# Fitting a minibinder to ephrin type-A receptor 10

How can a small helical protein grip a surface where greasy side chains lie among charges and exposed backbone? Covering nonpolar groups is generally favorable, but burying a polar group takes away its water and calls for a replacement partner. The strands and loops of this site, on the ligand-binding domain of mouse ephrin type-A receptor 10, pose both tasks at once.

Target sequence: EVILLDSKASQAELGWTALPSTGWEEISGVDEHDRPIRTYQVCNVLEPNQDNWLQTGWISRGRGQRIFVELQFTLRDCSSIPGATGTCKETFNAYYLETETDLGRGRPRLGGNRPRKIDTIAADESFTQGDLGERKMKLNTEVREIGPLSRQGFHLAFQDVGACVALVSVRVYYKQCRATVR

Starting binder, 94 residues: SEEEKEEFRQNFARHVNRHVERMREKGMSAETFEKMAQAVEEKNYKELQQLIIDFFEKVGDMQDYNKFIFLLQSFLIKHILYEELEKVIEKMRQ

Here is the predicted structure of the unmutated complex.
Amino acid sequence: EVILLDSKASQAELGWTALPSTGWEEISGVDEHDRPIRTYQVCNVLEPNQDNWLQTGWISRGRGQRIFVELQFTLRDCSSIPGATGTCKETFNAYYLETETDLGRGRPRLGGNRPRKIDTIAADESFTQGDLGERKMKLNTEVREIGPLSRQGFHLAFQDVGACVALVSVRVYYKQCRATVR
Amino acid sequence: SEEEKEEFRQNFARHVNRHVERMREKGMSAETFEKMAQAVEEKNYKELQQLIIDFFEKVGDMQDYNKFIFLLQSFLIKHILYEELEKVIEKMRQ
């Protein structure tokens, strides 16, 4: 397993691009054992017409052609949200965009580039609104494979259309295996 | 490192402060902030949540309630929330 990105291992703020700025936010802190936790969160569940994008920095694929994207996240159960209507969602979407080089910070993803959809991501267990004193996230893990990739790298992007989502971990890797041993 | 952990705590504190200041701007009384701080100190999180929801229901802004509660459910760091509440209370006493 060769790690291309591990958002939990970053020593600095991730600095991913959120558009619009009223959507995804980096919210970080420490857990009850004083361990750092980085998340990106969005929860605009009572507002219509949500289209919130979060784009990672450029990820070099190295020698990887088949890339695995592991996501750890929490989704809030819409039925437990006061005032939630049919506009509340319990999914978010994942995309990728191949590029030959790091286009740099501040270049908008929307400038004529068309990302490819990976999947709509749903949870097996949604987080229900409960007692604030129980600080335990119900983390869901979903893994998707992308590829084969042909350019030097890519960006991942996540689209929210009206859910309450905390994206806790993004791990991107490929498996190193010789054909003769596997 | 301890410096890295402190940066993470400051990120959380900034988000808590933004929500608490928003509540003050929308008219929450110093008395209510004091009740919230007392609830945090006593670990009475049901009372804390009830105080928050009662306020946002009154002002008709349940979206801000949902955002703040989601933040707290993700990272209920007791001492940071208490400190931000005390800062607002002290500011209002001036």

All structures and binding outcomes here are computed predictions, and none has been measured. Each round mutates the best design so far and is compared with it. Residues belong to the binder unless marked as the target's.

## Round 1

Q: Could Leu76Gln cost the binder some of its grip?

A: No, the predicted grip stays about the same. In helix 4, leucine rests against target Leu132, whereas glutamine hydrogen-bonds to the backbone of target Glu134 and Arg135. The trade appears even, and leucine stays.

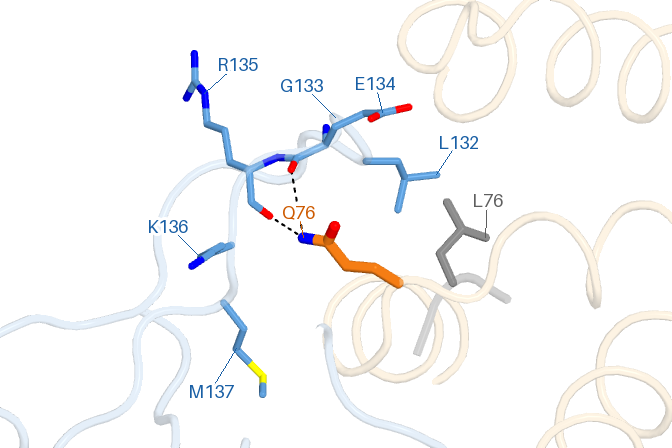
Leu76Gln, with the old side chain gray, the new one orange and target residues, including Leu132, Glu134 and Arg135, blue. Only one of the repeated predictions is pictured each time, with dashes for its possible hydrogen bonds; the text follows the consensus of the predictions, so the two can differ.

## Round 2

Q: Does Phe8His disrupt association with the target?

A: Yes, predicted association slips slightly. Phe8 in helix 1 covers target Ser28, Gly29, Pro36, Ile37 and Arg38. Histidine adds hydrogen bonds to target Ser28 and Arg38 but loses Ile37, suggesting that nonpolar coverage matters more here.

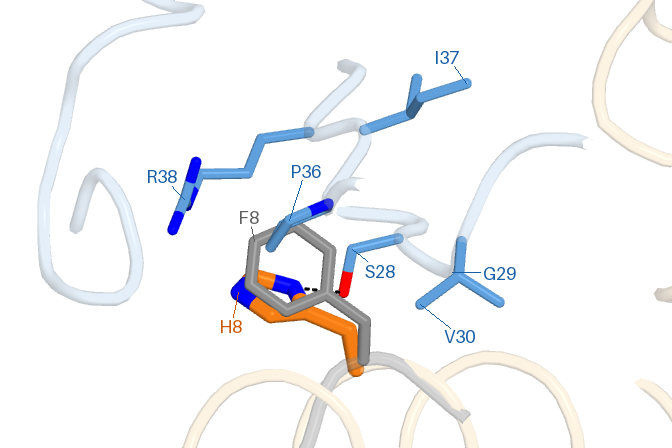
Phe8His beside target Ser28, Ile37 and Arg38.

## Round 3

Q: What happens to binding with Ser74Val/Ile80Ser?

A: It is predicted to improve, and both mutations carry forward. Ser74 in helix 4 only grazes the target, while valine nestles against its Met137 and Ala166. Ser80 in helix 5 brushes target Glu32, where isoleucine has no lasting contact. Nonpolar packing plausibly helps, but neither mutation is tested alone.

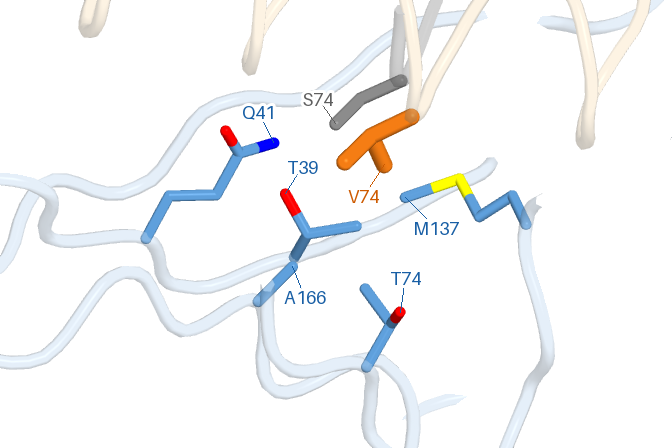
Ser74Val beside target Gln41, Met137 and Ala166.

## Round 4

Q: Could Phe75His loosen the binder's grip?

A: Yes, the modelled grip loosens. Histidine keeps this helix 4 position against target Ile27, Ser28 and Ile37 and adds a hydrogen bond to target Gln41. That may not repay burying a polar ring, and Asn11 and Phe12 also lose hydrogen bonds to target Ser28.

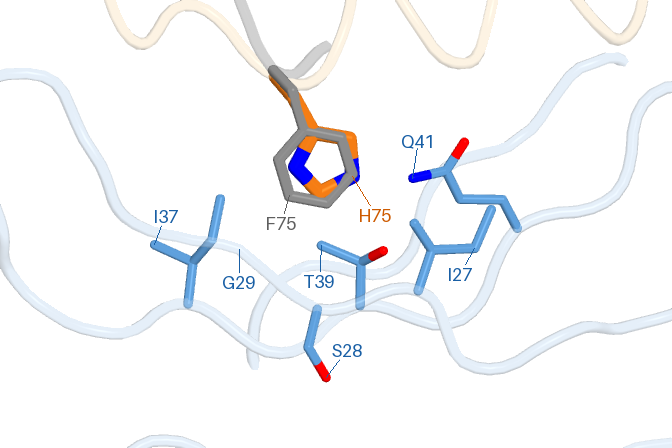
Phe75His beside target Ile27, Ile37 and Gln41.

## Round 5

Q: Does Glu4Ile/Ser80Thr disrupt association?

A: No, predicted association is promoted, and both are kept. Glu4 in helix 1 lies against target Gln11, while isoleucine only skims that residue and target Pro36. Thr80 loses serine's faint touch on target Glu32. These contacts do not explain the gain.

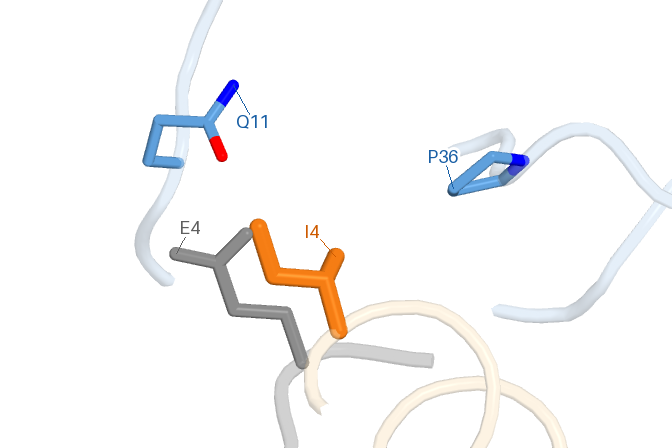
Glu4Ile near target Gln11 and Pro36, with the old binder overlaid on the new pose.

## Round 6

Q: What happens if we go with Phe8His/Asn11His?

A: Predicted binding gets weaker. His8 again gives up target Ile37. Nearby, His11 gains target Glu13 and Ile27 but keeps only the backbone bond of asparagine's hydrogen bonds to target Ser28. Round 2 suggests that His8 bears some of the cost.

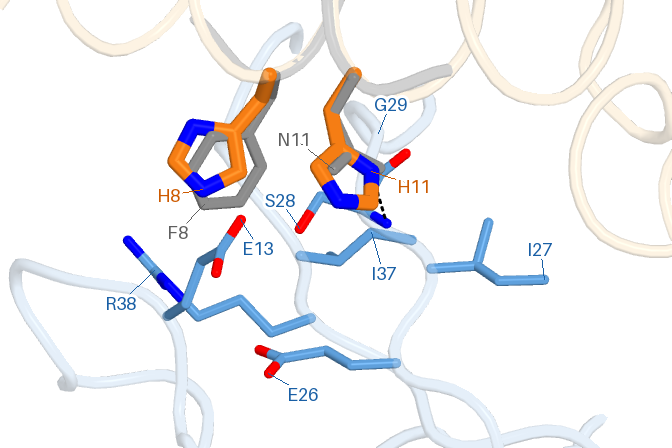
Phe8His/Asn11His beside target Glu13, Ser28 and Arg38.

## Round 7

Q: Could Lys67Arg cost some grip?

A: No, the computed grip holds about level, and lysine stays. Both hydrogen-bond from helix 4 to target Asn44, but arginine swaps contact with target Cys43 for a salt bridge to target Glu47. Competition from water may limit that bridge's value.

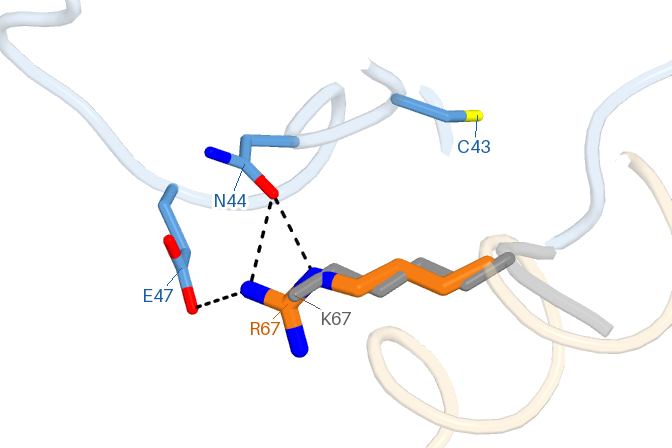
Lys67Arg beside target Cys43, Asn44 and Glu47.

## Round 8

Q: Does Phe70Tyr/Phe75Ser disrupt association?

A: Yes, association is predicted to suffer. In helix 4, Tyr70 retains most of phenylalanine's packing and adds hydrogen bonds to target Thr74 and Ala166. Little Ser75 lets go of target Ile27, Ser28, Gly29 and Ile37. That loss is a plausible cause, though tyrosine's share is unknown.

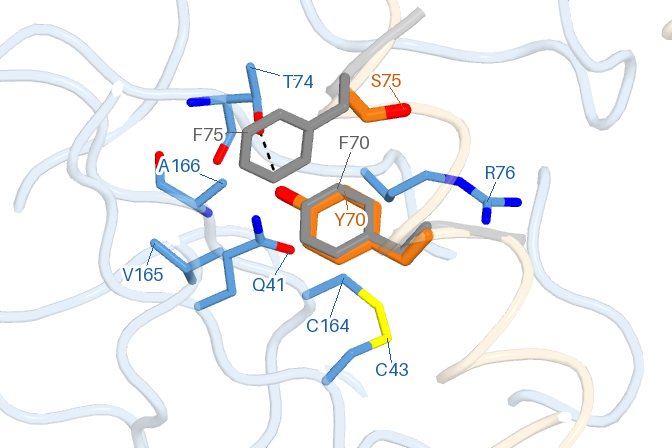
Phe70Tyr/Phe75Ser with target Thr74, Arg76 and Ala166.

## Round 9

Q: How does binding respond to Gln49Ser/Val74Met?

A: It weakens in the prediction. Ser49 in helix 3 still bonds to the target's backbone but loses glutamine's packing against target Leu132. Met74 touches target Thr74 in place of Gln41. Either lost packing or methionine's extra bulk could be responsible.

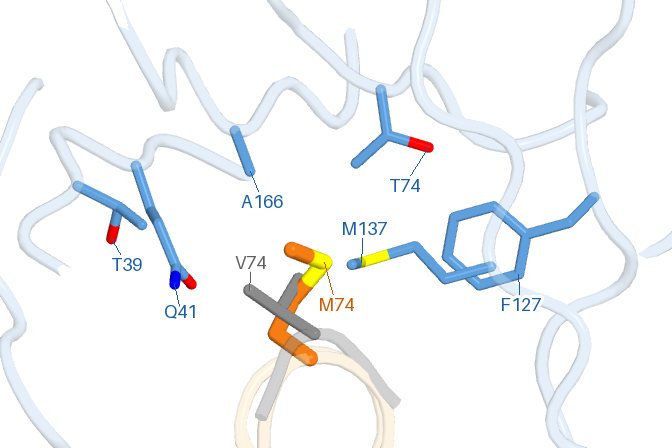
Val74Met beside target Thr74, Met137 and Ala166.

## Round 10

Q: Could Gln63Phe weaken the binder's hold?

A: No, the predicted hold is much as before, and glutamine stays. Phenylalanine still lies against target Asn44 and Glu47 but forfeits hydrogen bonds to the backbone of target Cys43 and Leu46. This helix 4 position seems able to spare them.

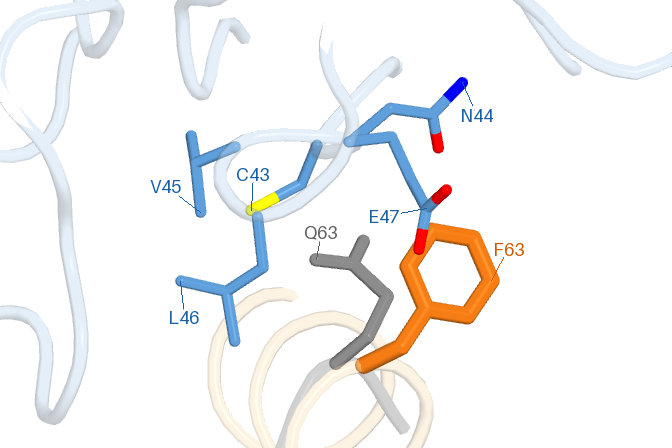
Gln63Phe beside target Cys43 through Glu47.

## Round 11

Q: Does Phe8His/Lys46Glu disrupt association?

A: Yes, modelled association is disrupted. His8 loses target Ile37 once more. In helix 3, Lys46 scarcely reaches target Asp131, whereas glutamate presses against it, so repulsion between negative charges may add to the cost.

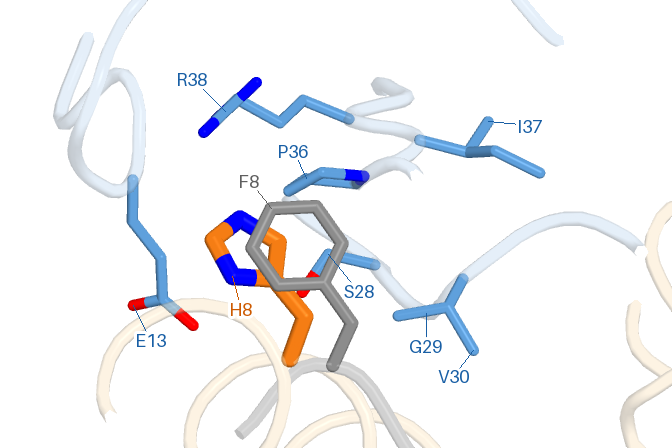
Phe8His beside target Pro36, Ile37 and Arg38.

## Round 12

Q: What happens to binding with Phe8His/Gln49Glu?

A: Predicted binding gets slightly weaker. His8 again trades target Ile37 for hydrogen bonds. Glu49 stays against target Leu132 while its hydrogen bond shifts to the backbone of target Gly130. The result resembles Phe8His alone, suggesting that glutamate changes little.

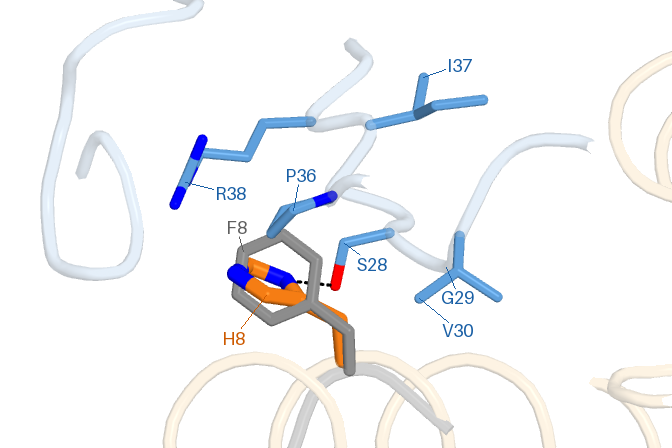
Phe8His beside target Ser28, Gly29 and Arg38.

## Round 13

Q: Could Gln73Glu/Phe75Arg cost the binder some grip?

A: No, the expected grip is about the same, and neither is kept. Arg75 retains only target Ile37 among phenylalanine's partners. Glu73 leaves target Leu132 for contacts that include target Phe127 and a salt bridge to target Arg76. A gain may be offsetting a loss.

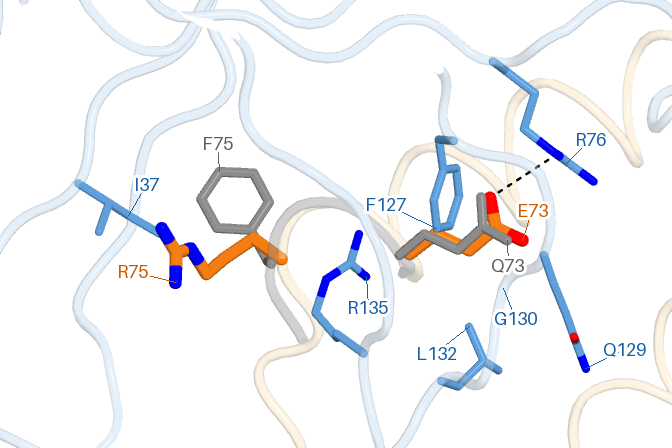
Gln73Glu/Phe75Arg with target Ile37, Arg76 and Phe127.

## Round 14

Q: Does Lys78Phe disrupt association?

A: No, predicted association strengthens, and Phe78 joins the best design so far. Lysine at this helix 4 position has no stable partner. Phenylalanine settles against target Asp31, Ile37, Leu139 and Val168, and its backbone hydrogen-bonds to that of target Glu32. The ring probably helps by covering a largely nonpolar patch.

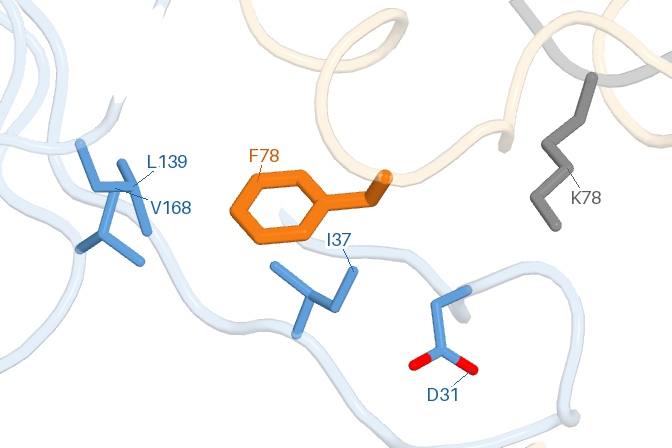
Lys78Phe among target Asp31, Ile37, Leu139 and Val168, with the old binder overlaid on the new pose.

## Round 15

Q: What happens if we go with Tyr45Trp/Gln63Phe?

A: Predicted binding is roughly unchanged, and neither is kept. Tyr45 in helix 3 touches target Leu132, and tryptophan extends to target Gly133 and Glu134. Phe63 again sheds glutamine's hydrogen bonds. Given round 10, the larger ring at 45 seems to add little.

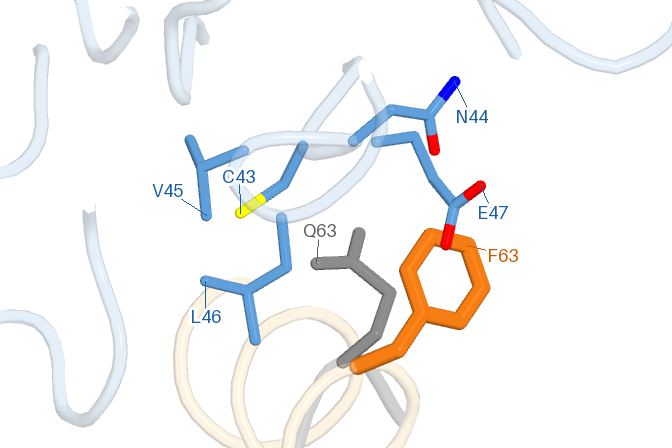
Gln63Phe beside target Asn44 and Glu47.

## Round 16

Q: Could Asn66Met/Leu72Val loosen the grip?

A: Yes, the predicted grip loosens sharply. In helix 4, Asn66 touches only target Val45, while methionine also reaches target Cys43, Leu46, Arg76 and Ile81. Val72, like leucine, meets target Leu132. The contacts leave so large a drop unexplained.

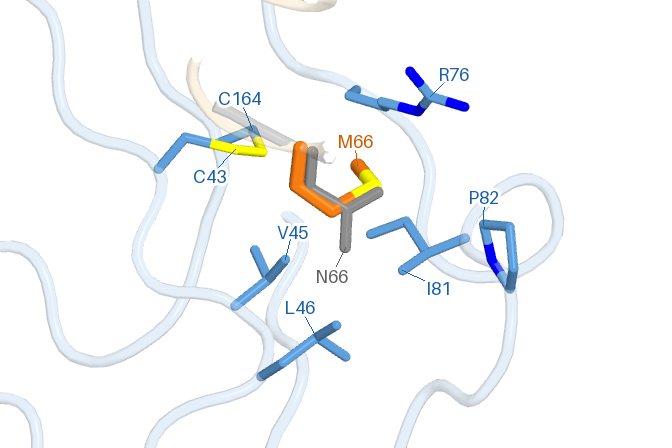
Asn66Met beside target Val45, Leu46, Arg76 and Ile81.

## Round 17

Q: Does Leu71Thr/Val74Gln disrupt association?

A: Yes, computed association is severely disrupted. Position 71 exchanges packing against target Ile27 for a hydrogen bond to target Gln41. Gln74 leaves that glutamine, stays against target Ala166 and bonds to target Thr74. The new bonds probably fail to repay placing polar groups on this nonpolar face of helix 4.

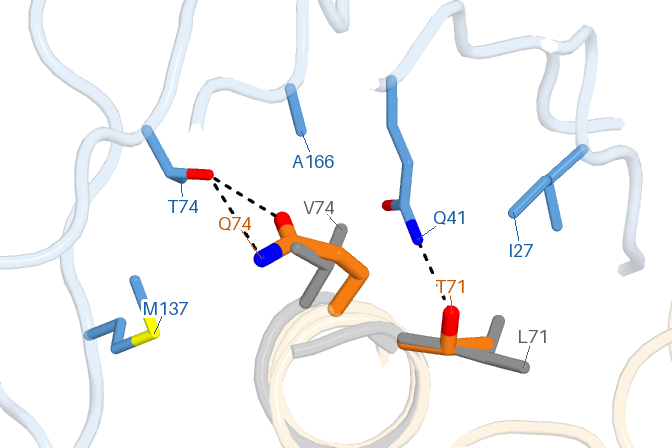
Leu71Thr/Val74Gln with target Ile27, Gln41, Thr74 and Ala166.

## Round 18

Q: What happens to binding with Asn66Trp/Leu72Phe?

A: It is predicted to get far weaker. Trp66 leaves target Val45 for target Leu46, Arg76, Ile81 and Pro82. Phe72 hardly reaches target Leu132, which Tyr45 also loses. As in round 16, bulk at 66 or a poorer fit at 72 might be responsible, and the two cannot be separated.

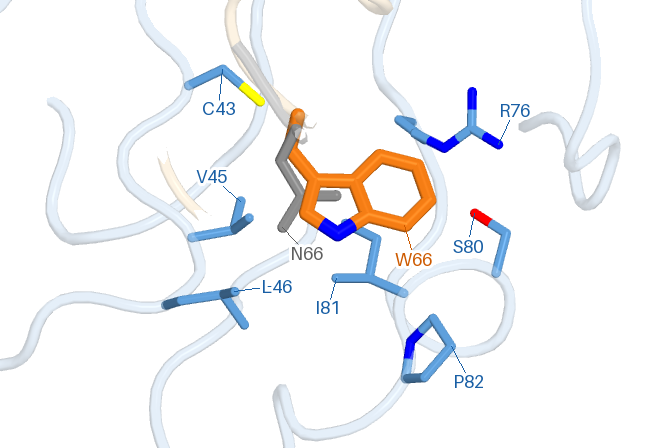
Asn66Trp beside target Leu46, Arg76, Ile81 and Pro82.

## What this target wants

The best design overall comes from round 14. It carries Glu4Ile/Ser74Val/Lys78Phe/Ile80Thr and is predicted to bind far better than the start.

Final sequence: SEEIKEEFRQNFARHVNRHVERMREKGMSAETFEKMAQAVEEKNYKELQQLIIDFFEKVGDMQDYNKFIFLLQVFLIFHTLYEELEKVIEKMRQ

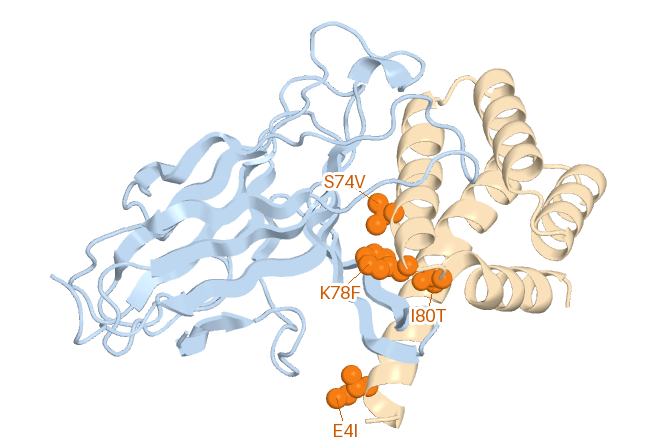
The final complex, with the target pale blue, the binder pale orange and side chains that differ from the start as orange spheres.

The predictions favor a nonpolar face on helix 4: Phe70 against target Cys164 through Ala166, Leu71 and Phe75 against target Ile27, compact Val74 against target Ala166, and Phe78 against target Ile37, Leu139 and Val168. On helix 1, they prefer phenylalanine to histidine at position 8. Tyr45, Gln49 and Leu72 gather around target Leu132, while positions 63, 67 and 76 tolerate the alternatives tried.

They disfavor trading packing for hydrogen bonds at positions 8 and 75. On the less certain evidence of paired mutations, they also discourage polar side chains at 71 and 74, longer ones at 74, an acid at 46 beside target Asp131, and enlarging Asn66 while replacing Leu72. The clearest predicted gain from a single mutation comes from giving an idle position a side chain that matches the nonpolar surface facing it.